The starting design is a 78-residue minibinder, modelled against a DMP19 family protein from Bacillota.

Target: MGIFDKLFHGNAEKRAQRQWEYMWRLWAEGALPSPYQELLTYDSEMQDGGHLQFFLNSEIRAYNMFSVMAQLKEVLPEGLADNVANAYRAYCRLGVDVNDDNSIAEALEEAPLVSYDSYYFEHEEELIDLLEAYAAAL

Starting design: RPHPPRDEPVRTVSKLHPDGSITIFLYVPERGHLFIFRFDPQGNPTVEPTPGPSEEELREMLDIAREAAEDLLEEARR

The two are predicted to dock like this:
Amino acid sequence: MGIFDKLFHGNAEKRAQRQWEYMWRLWAEGALPSPYQELLTYDSEMQDGGHLQFFLNSEIRAYNMFSVMAQLKEVLPEGLADNVANAYRAYCRLGVDVNDDNSIAEALEEAPLVSYDSYYFEHEEELIDLLEAYAAAL
Amino acid sequence: RPHPPRDEPVRTVSKLHPDGSITIFLYVPERGHLFIFRFDPQGNPTVEPTPGPSEEELREMLDIAREAAEDLLEEARR
């Protein structure tokens, strides 16, 4: 790769990084349209504490989970969409009472959704590709 | 992503109460440790964590909890 080609690729990488950071700034302001606001919220929670964190925080904030799950299904590749739907069904079977701190604590100490988290990270490249394409178009 | 990646998973649950106080639950799966931090509406800790983990671990988890509480307050102001 020649010097000119290295300069060209370096500039493209810098633009991609700026667009990625811009996308996340819009998310932090609540300024992305659906389904991307929901998708980035899901991804941010997954990077921290996985599906259990995502579902507990979503319920505590009283999000409309029917709407959230529909938005994720619309934008995610089929395998990841099926995975989060199955994770949500498993979460609902736990019967957590988010108004009871002991119930929250008990749920956190189990590891009930680890297989769904594993699937997410095994297929994370598909999600990264999706997010990079969206960021580039902003 | 909004924060740098952590070296190990920490399940973080954040509750903003009607009086403006905050409860942060932190669970560290690889250590089997649960932390519950409470902050008053001004952001000051109101309950000291239970003894048991090292001072270093408590300081580390408190830093994570303060960050989560600040994020929650910022979200609430929007």
């Amino acid at each position: 790769m020649g010097i000119f080609d290295k300069l060209f690729h370096g500039n493209a990488e810098k633009r991609a990084q700026r667009q990625w950071e811009y996308m996340w700034r819009l998310w932090a302001e609540g300024a992305l349209p659906s389904p991307y606001q929901e998708l980035l919220t899901y991804d941010s929670e997954m990077q921290d504490g996985g599906h259990l964190q995502f579902f507990l925080n979503s319920e505590i904030r009283a999000y409309n989970m029917f709407s959230v799950m529909a938005q994720l299904k619309e934008v995610l590749p089929e395998g990841l969409a099926d995975n989060v739907a199955n994770a949500y069904r498993a979460y609902c079977r736990l019967g957590v009472d988010v108004n009871d701190d002991n119930s929250i604590a008990e749920a956190l100490e189990e590891a009930p959704l680890v297989s769904y988290d594993s699937y997410y990270f095994e297929h994370e490249e598909e999600l990264i590709d999706l997010l990079e394409a969206y960021a580039a178009a902003l | 992503r909004p924060h740098p990646p952590r070296d190990e998973p920490v399940r973080t649950v954040s509750k903003l109460h009607p009086d403006g106080s905050i409860t942060i639950f932190l669970y560290v799966p690889e250590r089997g440790h649960l932390f519950i931090f409470r902050f008053d509406p001004q952001g000051n800790p109101t309950v000291e964590p239970t003894p048991g983990p090292s001072e270093e671990e408590l300081r580390e988890m408190l830093d994570i909890a303060r960050e989560a509480a600040e994020d929650l307050l910022e979200e609430a102001r929007r």

The binder lays a sheet against a largely helical face of the target. In its first strand, the backbone of T12 and S14 hydrogen bonds to target Q53 and N57, while V13 rests on target L56 and L108. From the next strands, F25, Y27 and L34 cover the target helix running from D101 to E109. Binder K15 and R38 form salt bridges with target D101, the N-terminal loop reaches target W24 and D48, and E75 in the binder's helix meets target R61 and Y63.

All structures and binding effects here come from computation, not from measurement. Each trial mutates the best design so far and is compared with it.

Q: What does R11->F + K15->Y, in the binder's first strand, do?

A: Predicted binding is essentially unchanged, and the mutations are not kept. F11 lies against target G49 and L108 as the arginine does, but without its hydrogen bond to the L108 backbone. Y15 stays on target I60 and trades the D101 salt bridge and V98 backbone bond for a hydrogen bond to N99. The N-terminal loop also rearranges, so gains and losses may cancel.

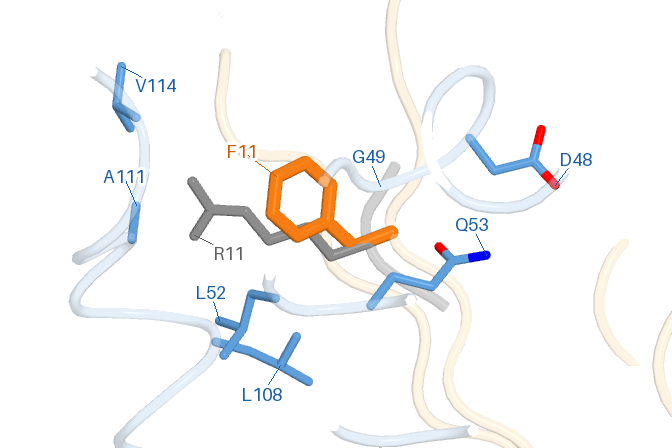
R11->F near target G49 and L108, with the old side chain gray, the new one orange and target residues blue. Here and below, any dashes link polar atoms that lie close in one sampled model; the description keeps to bonds found in a majority of the models.

Q: How does R1->P + R11->S, at the N-terminus and in the first strand, fare?

A: The predicted effect is positive, and this becomes the best design so far. Position 1 gives up salt bridges with target D43 and E124, and the proline settles against Q17, W20 and E132. Binder H3 now hydrogen bonds to target D43. The small S11 only grazes target G49 and L108, where the arginine packs. Those arginine contacts appear dispensable, though neither mutation can be credited alone.

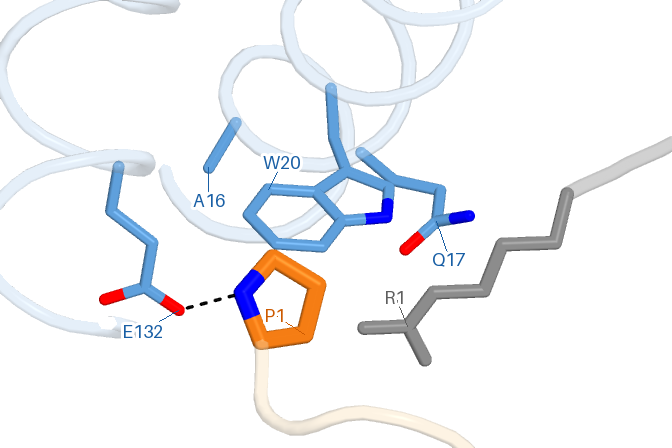
R1->P near target Q17, W20 and E132, with the old binder laid onto the new pose.

Q: What follows from D19->N, in a binder loop?

A: The variant is far less likely to bind, by the model, and is dropped. D19 has no lasting contact with the target, yet with asparagine there the binder cannot be placed reliably. The contacts do not explain this. The aspartate may help stabilize the binder's own turn.

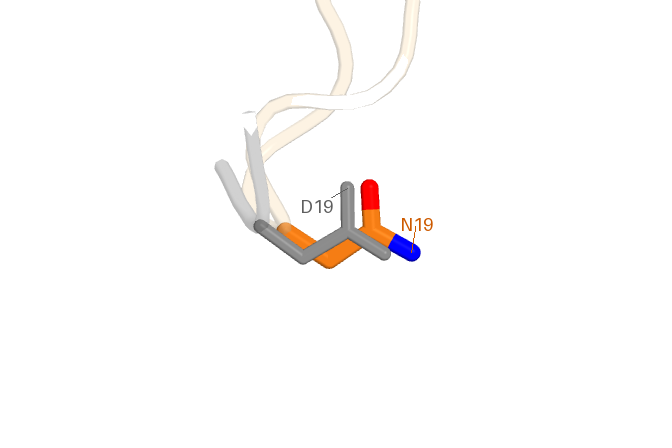
D19->N, laid onto the earlier design's pose, with no target residue close enough to draw.

Q: What about Y27->W + R38->V, in the second and third strands?

A: Predicted binding is sharply reduced, so both are discarded. Y27 lies across target L108 and E109, whereas the bulkier tryptophan reaches only E109. Short, uncharged valine cannot replace the salt bridge from R38 to target D101. Either loss could be responsible.

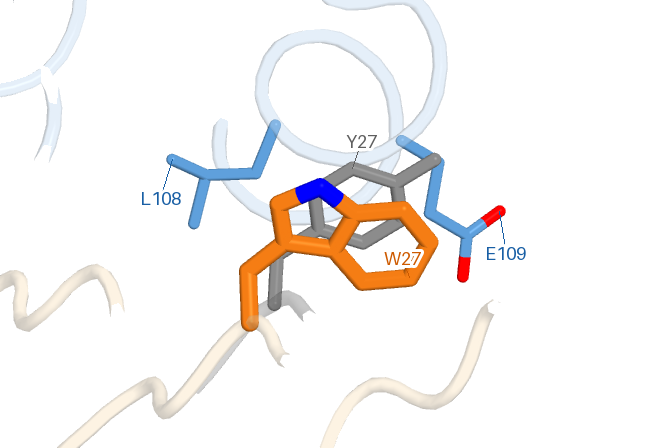
Y27->W beside target L108 and E109.

Q: Does L34->M, in the third strand, make a difference?

A: The prediction is about level, and leucine stays. Methionine covers the same target residues, A105, L108 and E109, although binder F25 loses touch with L108. This spot seems to accept either medium-sized hydrophobic side chain.

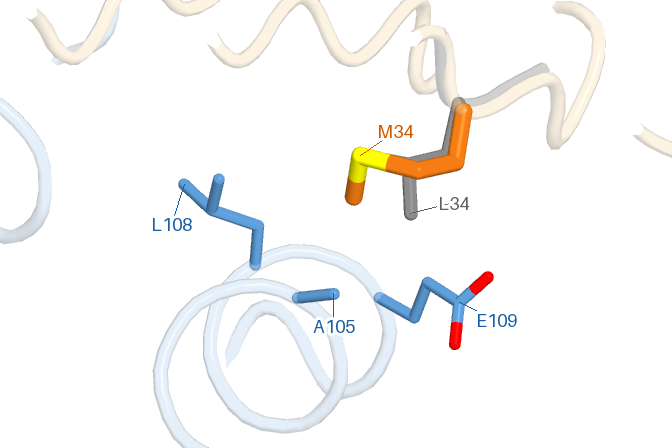
L34->M beside target A105, L108 and E109.

Q: What happens with K15->H, in the first strand?

A: This is expected to be a weaker binder and is set aside. Histidine still rests on target I60, but loses the lysine's hydrogen bond to the V98 backbone and its salt bridge with D101. Shorter and mostly uncharged, it probably cannot serve those polar partners.

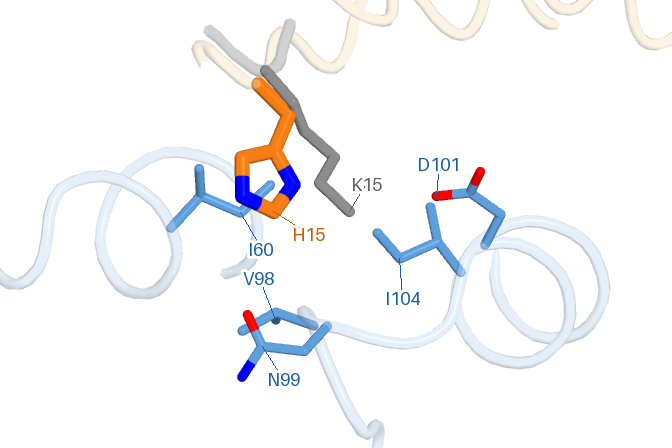
K15->H near target I60, V98 and D101.

Q: And K15->W at the same position?

A: It comes out far behind in the prediction, so lysine remains. Tryptophan packs against target I60 and V98 but makes none of the lysine's polar bonds. Tyrosine, tolerated earlier alongside R11->F, hydrogen bonds to target N99. A plausible reading is that this site wants a polar bond to the target's V98 to D101 stretch, and packing alone is not enough.

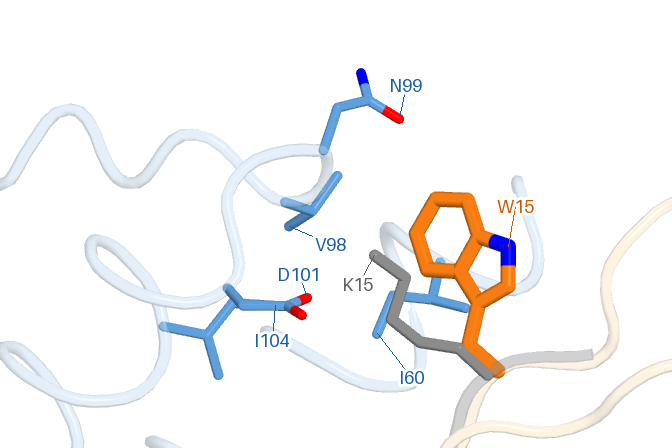
K15->W near target I60, V98 and D101.

Q: What comes of P1->Y + F25->R, at the N-terminus and in the second strand?

A: The predicted effect is strongly negative, and the pair is dropped. Y1 extends the proline's packing on target Q17 and W20 to E13 and A16, and adds hydrogen bonds. R25 forms a salt bridge with target D101 and stays on I104, but lacks the phenylalanine's contact with L108. Meanwhile binder K15 loses its bonds to target V98 and D101. The arginine may be displacing the lysine, though the mutations are not tested separately.

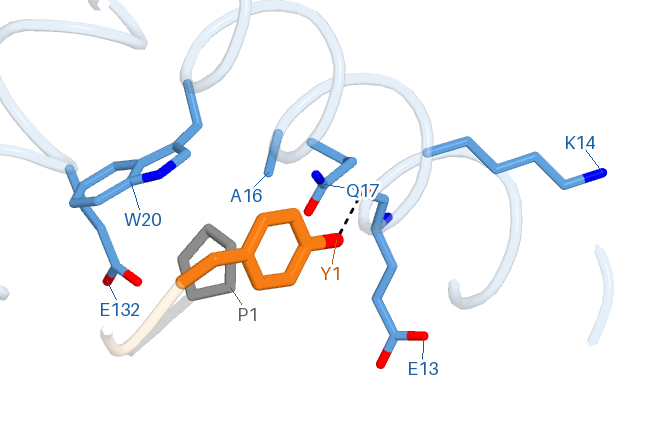
P1->Y near target E13, A16, Q17, W20 and E132.

Q: How does S14->M + L72->Q, in the first strand and the helix, turn out?

A: A much weaker binder is expected, and neither is kept. The pose shifts. The serine's backbone bonds to target N57, while the methionine's also takes Q53, which binder T12 loses, and its side chain meets target D48. Position 72 goes from brushing target R61 to brushing D48. The strand seems to slide along the target, perhaps because methionine is too large for the serine's place.

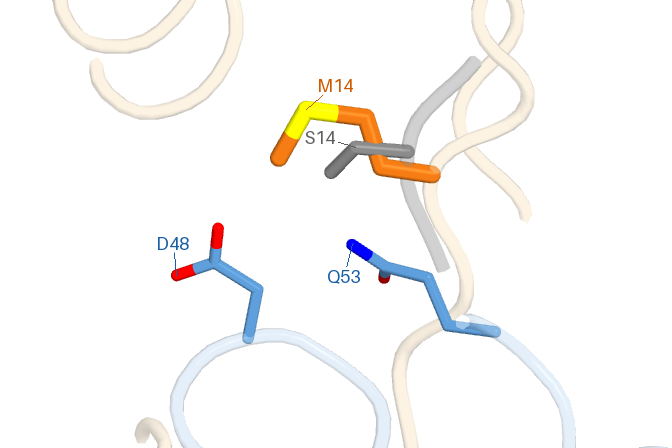
S14->M near target D48 and Q53, with the old binder laid onto the new pose.

Q: What does T12->I do in the first strand?

A: Predicted binding is improved, making this the best design so far. Isoleucine keeps the threonine's backbone hydrogen bonds to target Q53 and N57, and binder V10 gains a backbone-to-backbone bond with target D48. No new side-chain contact accounts for the gain. Isoleucine is branched like threonine and favors strands, so it may help hold this edge in shape.

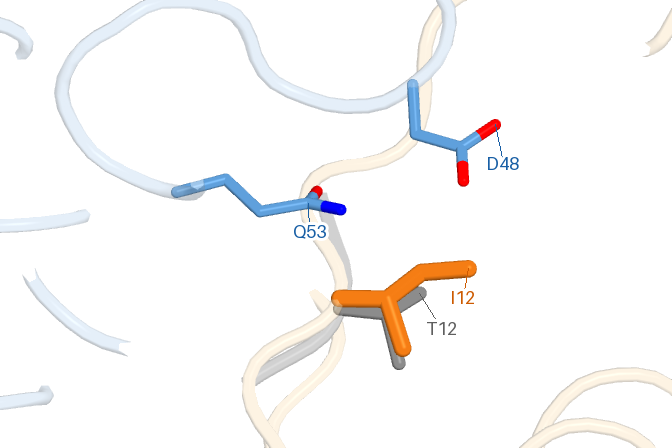
T12->I beside target D48 and Q53.

Q: What is the effect of P1->D + R6->Q, both in the N-terminal loop?

A: By the model, the variant is much less likely to bind, and it is discarded. Beforehand, P1 rests on target W20 and R6 just brushes Q47. Afterwards no dependable pose emerges. Such light contacts explain little, but both mutations make the loop more negative, which may suit this acidic target poorly.

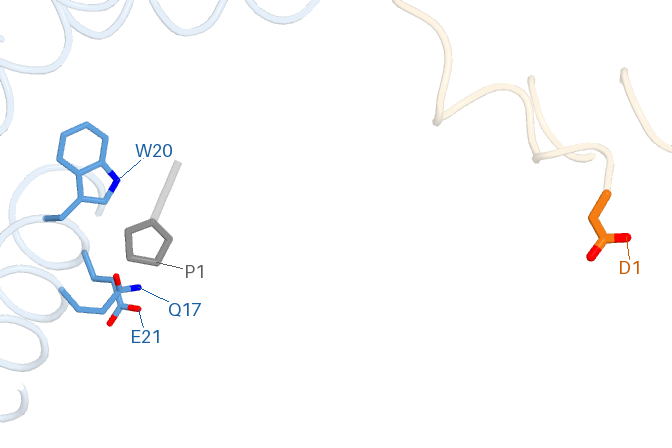
P1->D near target Q17, W20 and E21, laid onto the earlier design's pose.

Q: What about S11->Q + R38->Y, in the first and third strands?

A: Predicted binding falls steeply, so the pair is not kept. The binder has no trustworthy placement, leaving no new contacts to read. S11 only skims the target, while R38 pairs with target D101, a salt bridge tyrosine cannot make. As with valine earlier, losing that charge is a reasonable suspect, but again a second mutation is present.

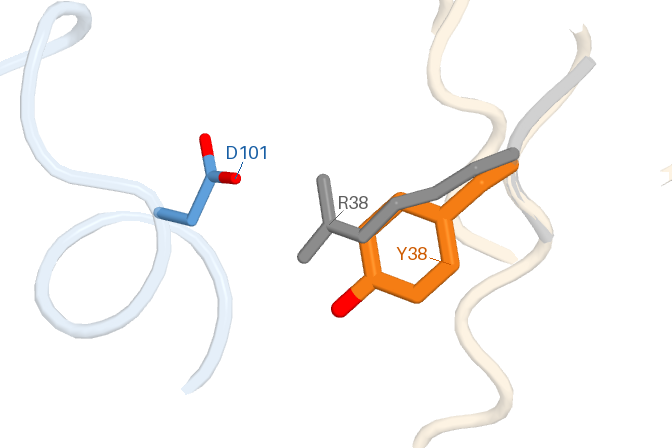
R38->Y near target D101, laid onto the earlier design's pose.

Q: What does F25->I, in the second strand, bring?

A: It comes out behind in the prediction and is set aside. Phenylalanine spans target D101, I104 and L108. The smaller isoleucine touches only L108, and the binder adopts a different pose, so the outcome may reflect that placement as much as the side chain.

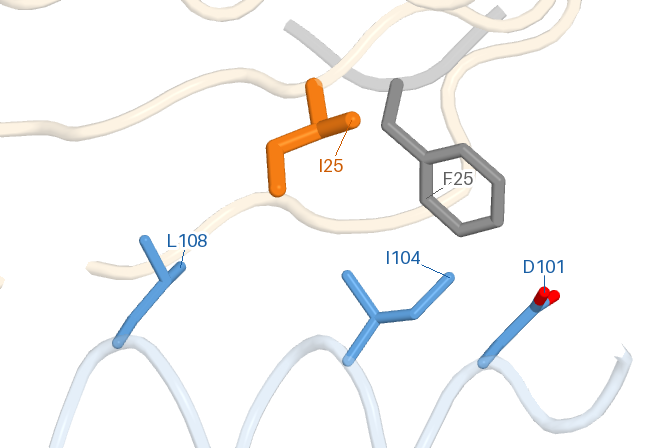
F25->I near target D101, I104 and L108.

Q: How does V10->A, in the loop before the first strand, fare?

A: The predicted effect is negative, and valine stays. Alanine keeps the backbone bond to target D48 and adds one to G49, while binder R6 gains a bond to the target's Q47 backbone. These contacts do not explain the decline. Valine may be better at keeping the approach to the strand extended.

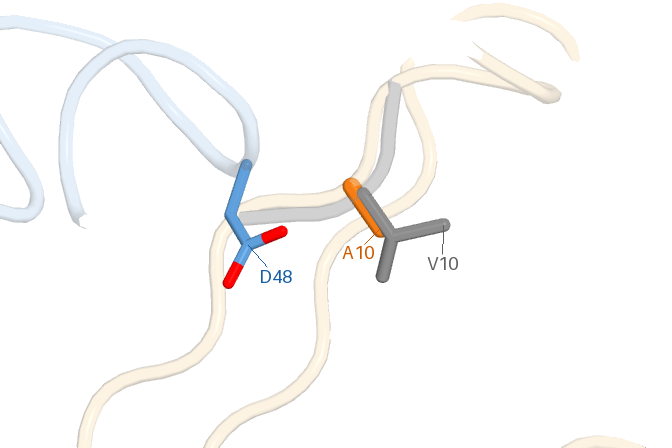
V10->A beside target D48.

Q: What happens with F25->I + E30->K, in the second strand and the following loop?

A: This is expected to be a stronger binder, and it becomes the best design so far. I25 packs on target D101 and I104, giving up the phenylalanine's contact with L108, and binder V13 now reaches I104 too. Some contacts go, including binder V10's backbone bond to target D48.

Since F25->I alone is predicted to weaken the same parent, E30->K makes the difference in this pairing. Yet neither glutamate nor lysine at 30 holds a steady contact. The charge reversal may complement the acidic target from a distance.

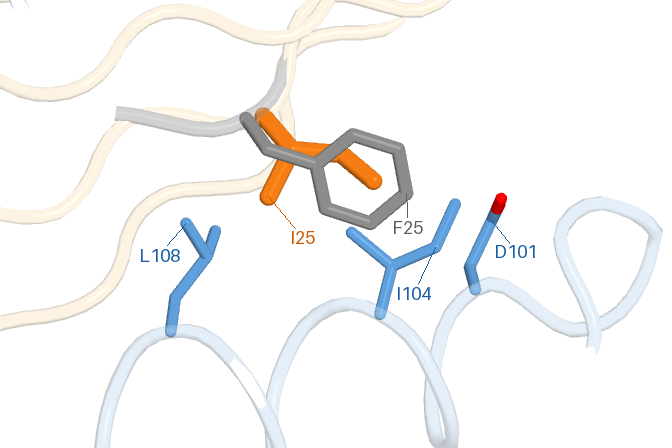
F25->I beside target D101, I104 and L108.

Q: What follows from I12->T + V13->R, neighbors in the first strand?

A: The variant lands far behind in the prediction and is dropped. I12 bonds through its backbone to target Q53 and N57, and V13 nestles among L56, I104 and L108. After the mutations, no reliable pose is found. Threonine at 12 supports binding poses in earlier designs, so the likelier cause is a long, charged arginine in that hydrophobic patch.

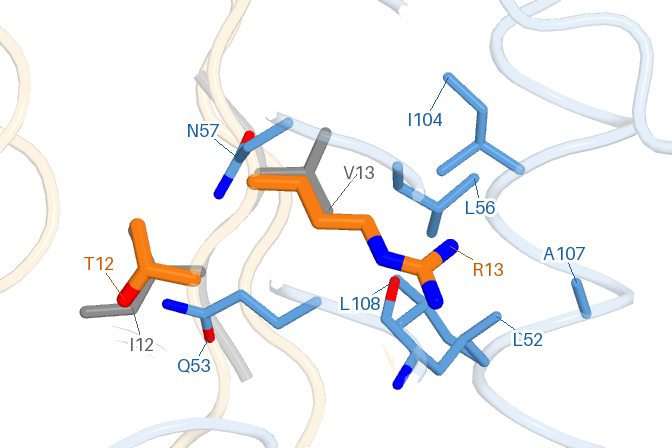
V13->R + I12->T near target Q53, L56, N57, I104 and L108, laid onto the earlier design's pose.

Q: Does L72->V, in the binder's helix, matter?

A: Predicted binding is about the same, and leucine is retained. Either side chain only grazes target R61. Binder E75 gains packing against R61 while S14 loses a hydrogen bond to it, which may be an even trade.

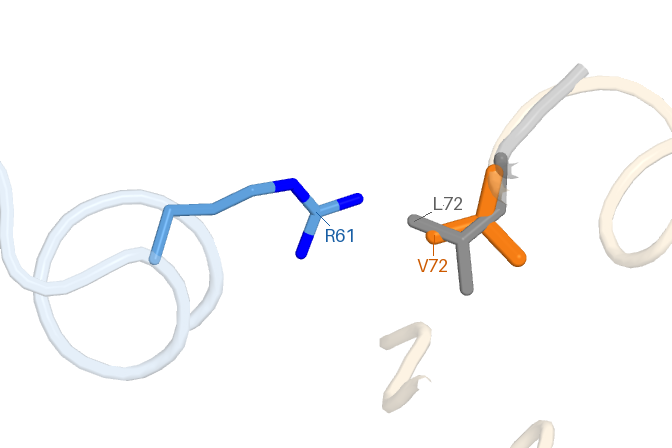
L72->V near target R61.

Q: And Q42->E, in a binder loop, combined as Q42->E + L72->V?

A: The predicted effect is neutral, and neither is carried forward. Position 42 makes no steady target contact as glutamine or glutamate, and the changes around target R61 repeat those of L72->V alone. An added negative charge seems tolerated here.

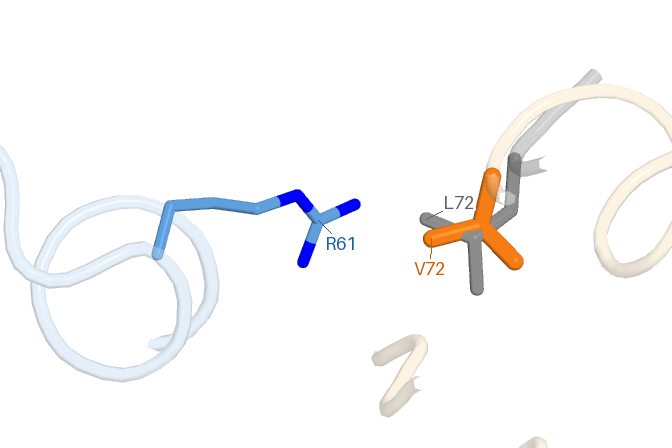
L72->V beside target R61.

Q: What does R6->Q + I25->R, in the N-terminal loop and second strand, do?

A: Predicted binding is greatly reduced, and both are discarded. Glutamine loses the R6 salt bridge with target D48 and merely brushes Q47. R25 stays on target I104 and turns the isoleucine's packing on D101 into a salt bridge. Binder K15 again loses its bonds to target V98 and D101, and V13 loses I104. This repeat suggests that arginine at 25 competes with K15, though R6->Q may share the blame.

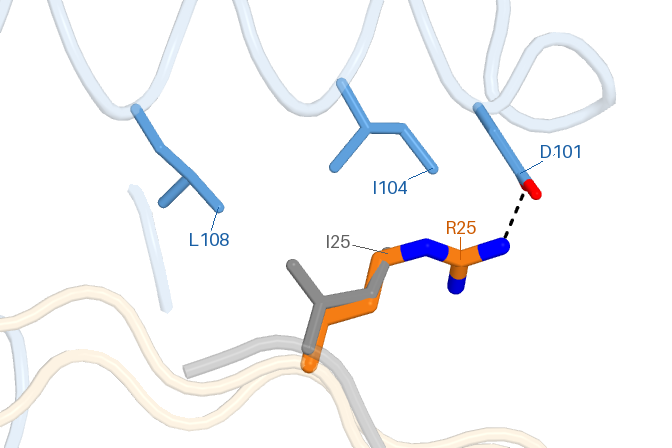
I25->R near target D101, I104 and L108.

The best design overall carries R1->P + R11->S + T12->I + F25->I + E30->K. It is expected to be a much stronger binder than the start, and its interface is predicted with confidence.

Final design: PPHPPRDEPVSIVSKLHPDGSITIILYVPKRGHLFIFRFDPQGNPTVEPTPGPSEEELREMLDIAREAAEDLLEEARR

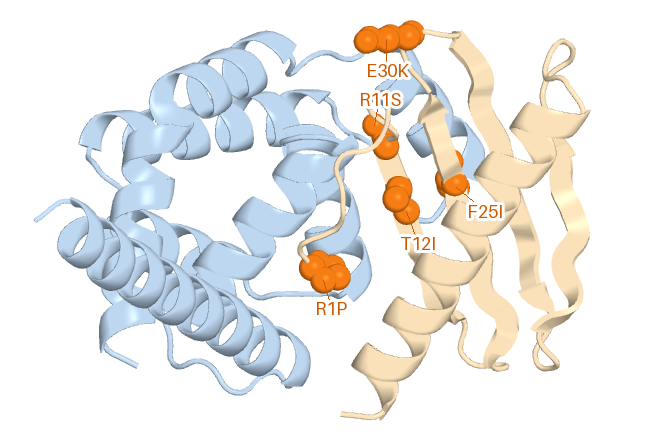
The final complex, with the target pale blue, the binder pale orange and side chains that differ from the start as orange spheres.

For this target, the predictions favor a binder strand whose backbone at 12 and 14 hydrogen bonds to target Q53, N57 and R61, with isoleucine at 12, a small serine at 14 and valine leading in at 10. They favor hydrophobic cover for target L56, I104, A105 and L108: valine at 13, tyrosine at 27, leucine or methionine at 34, and at 25 either phenylalanine or, better, isoleucine accompanied by K30. Around that core, the favored design has positive side chains facing target acids, K15 and R38 at D101 and R6 at D48, while binder E75 pairs with target R61.

The predictions argue against histidine or tryptophan at 15, and against replacing D19 with asparagine despite its lack of target contacts. With less certainty, because they are tested only in pairs, they also disfavor arginine at 13 or 25, methionine at 14, tryptophan at 27, and removing the positive charge at 6 or 38.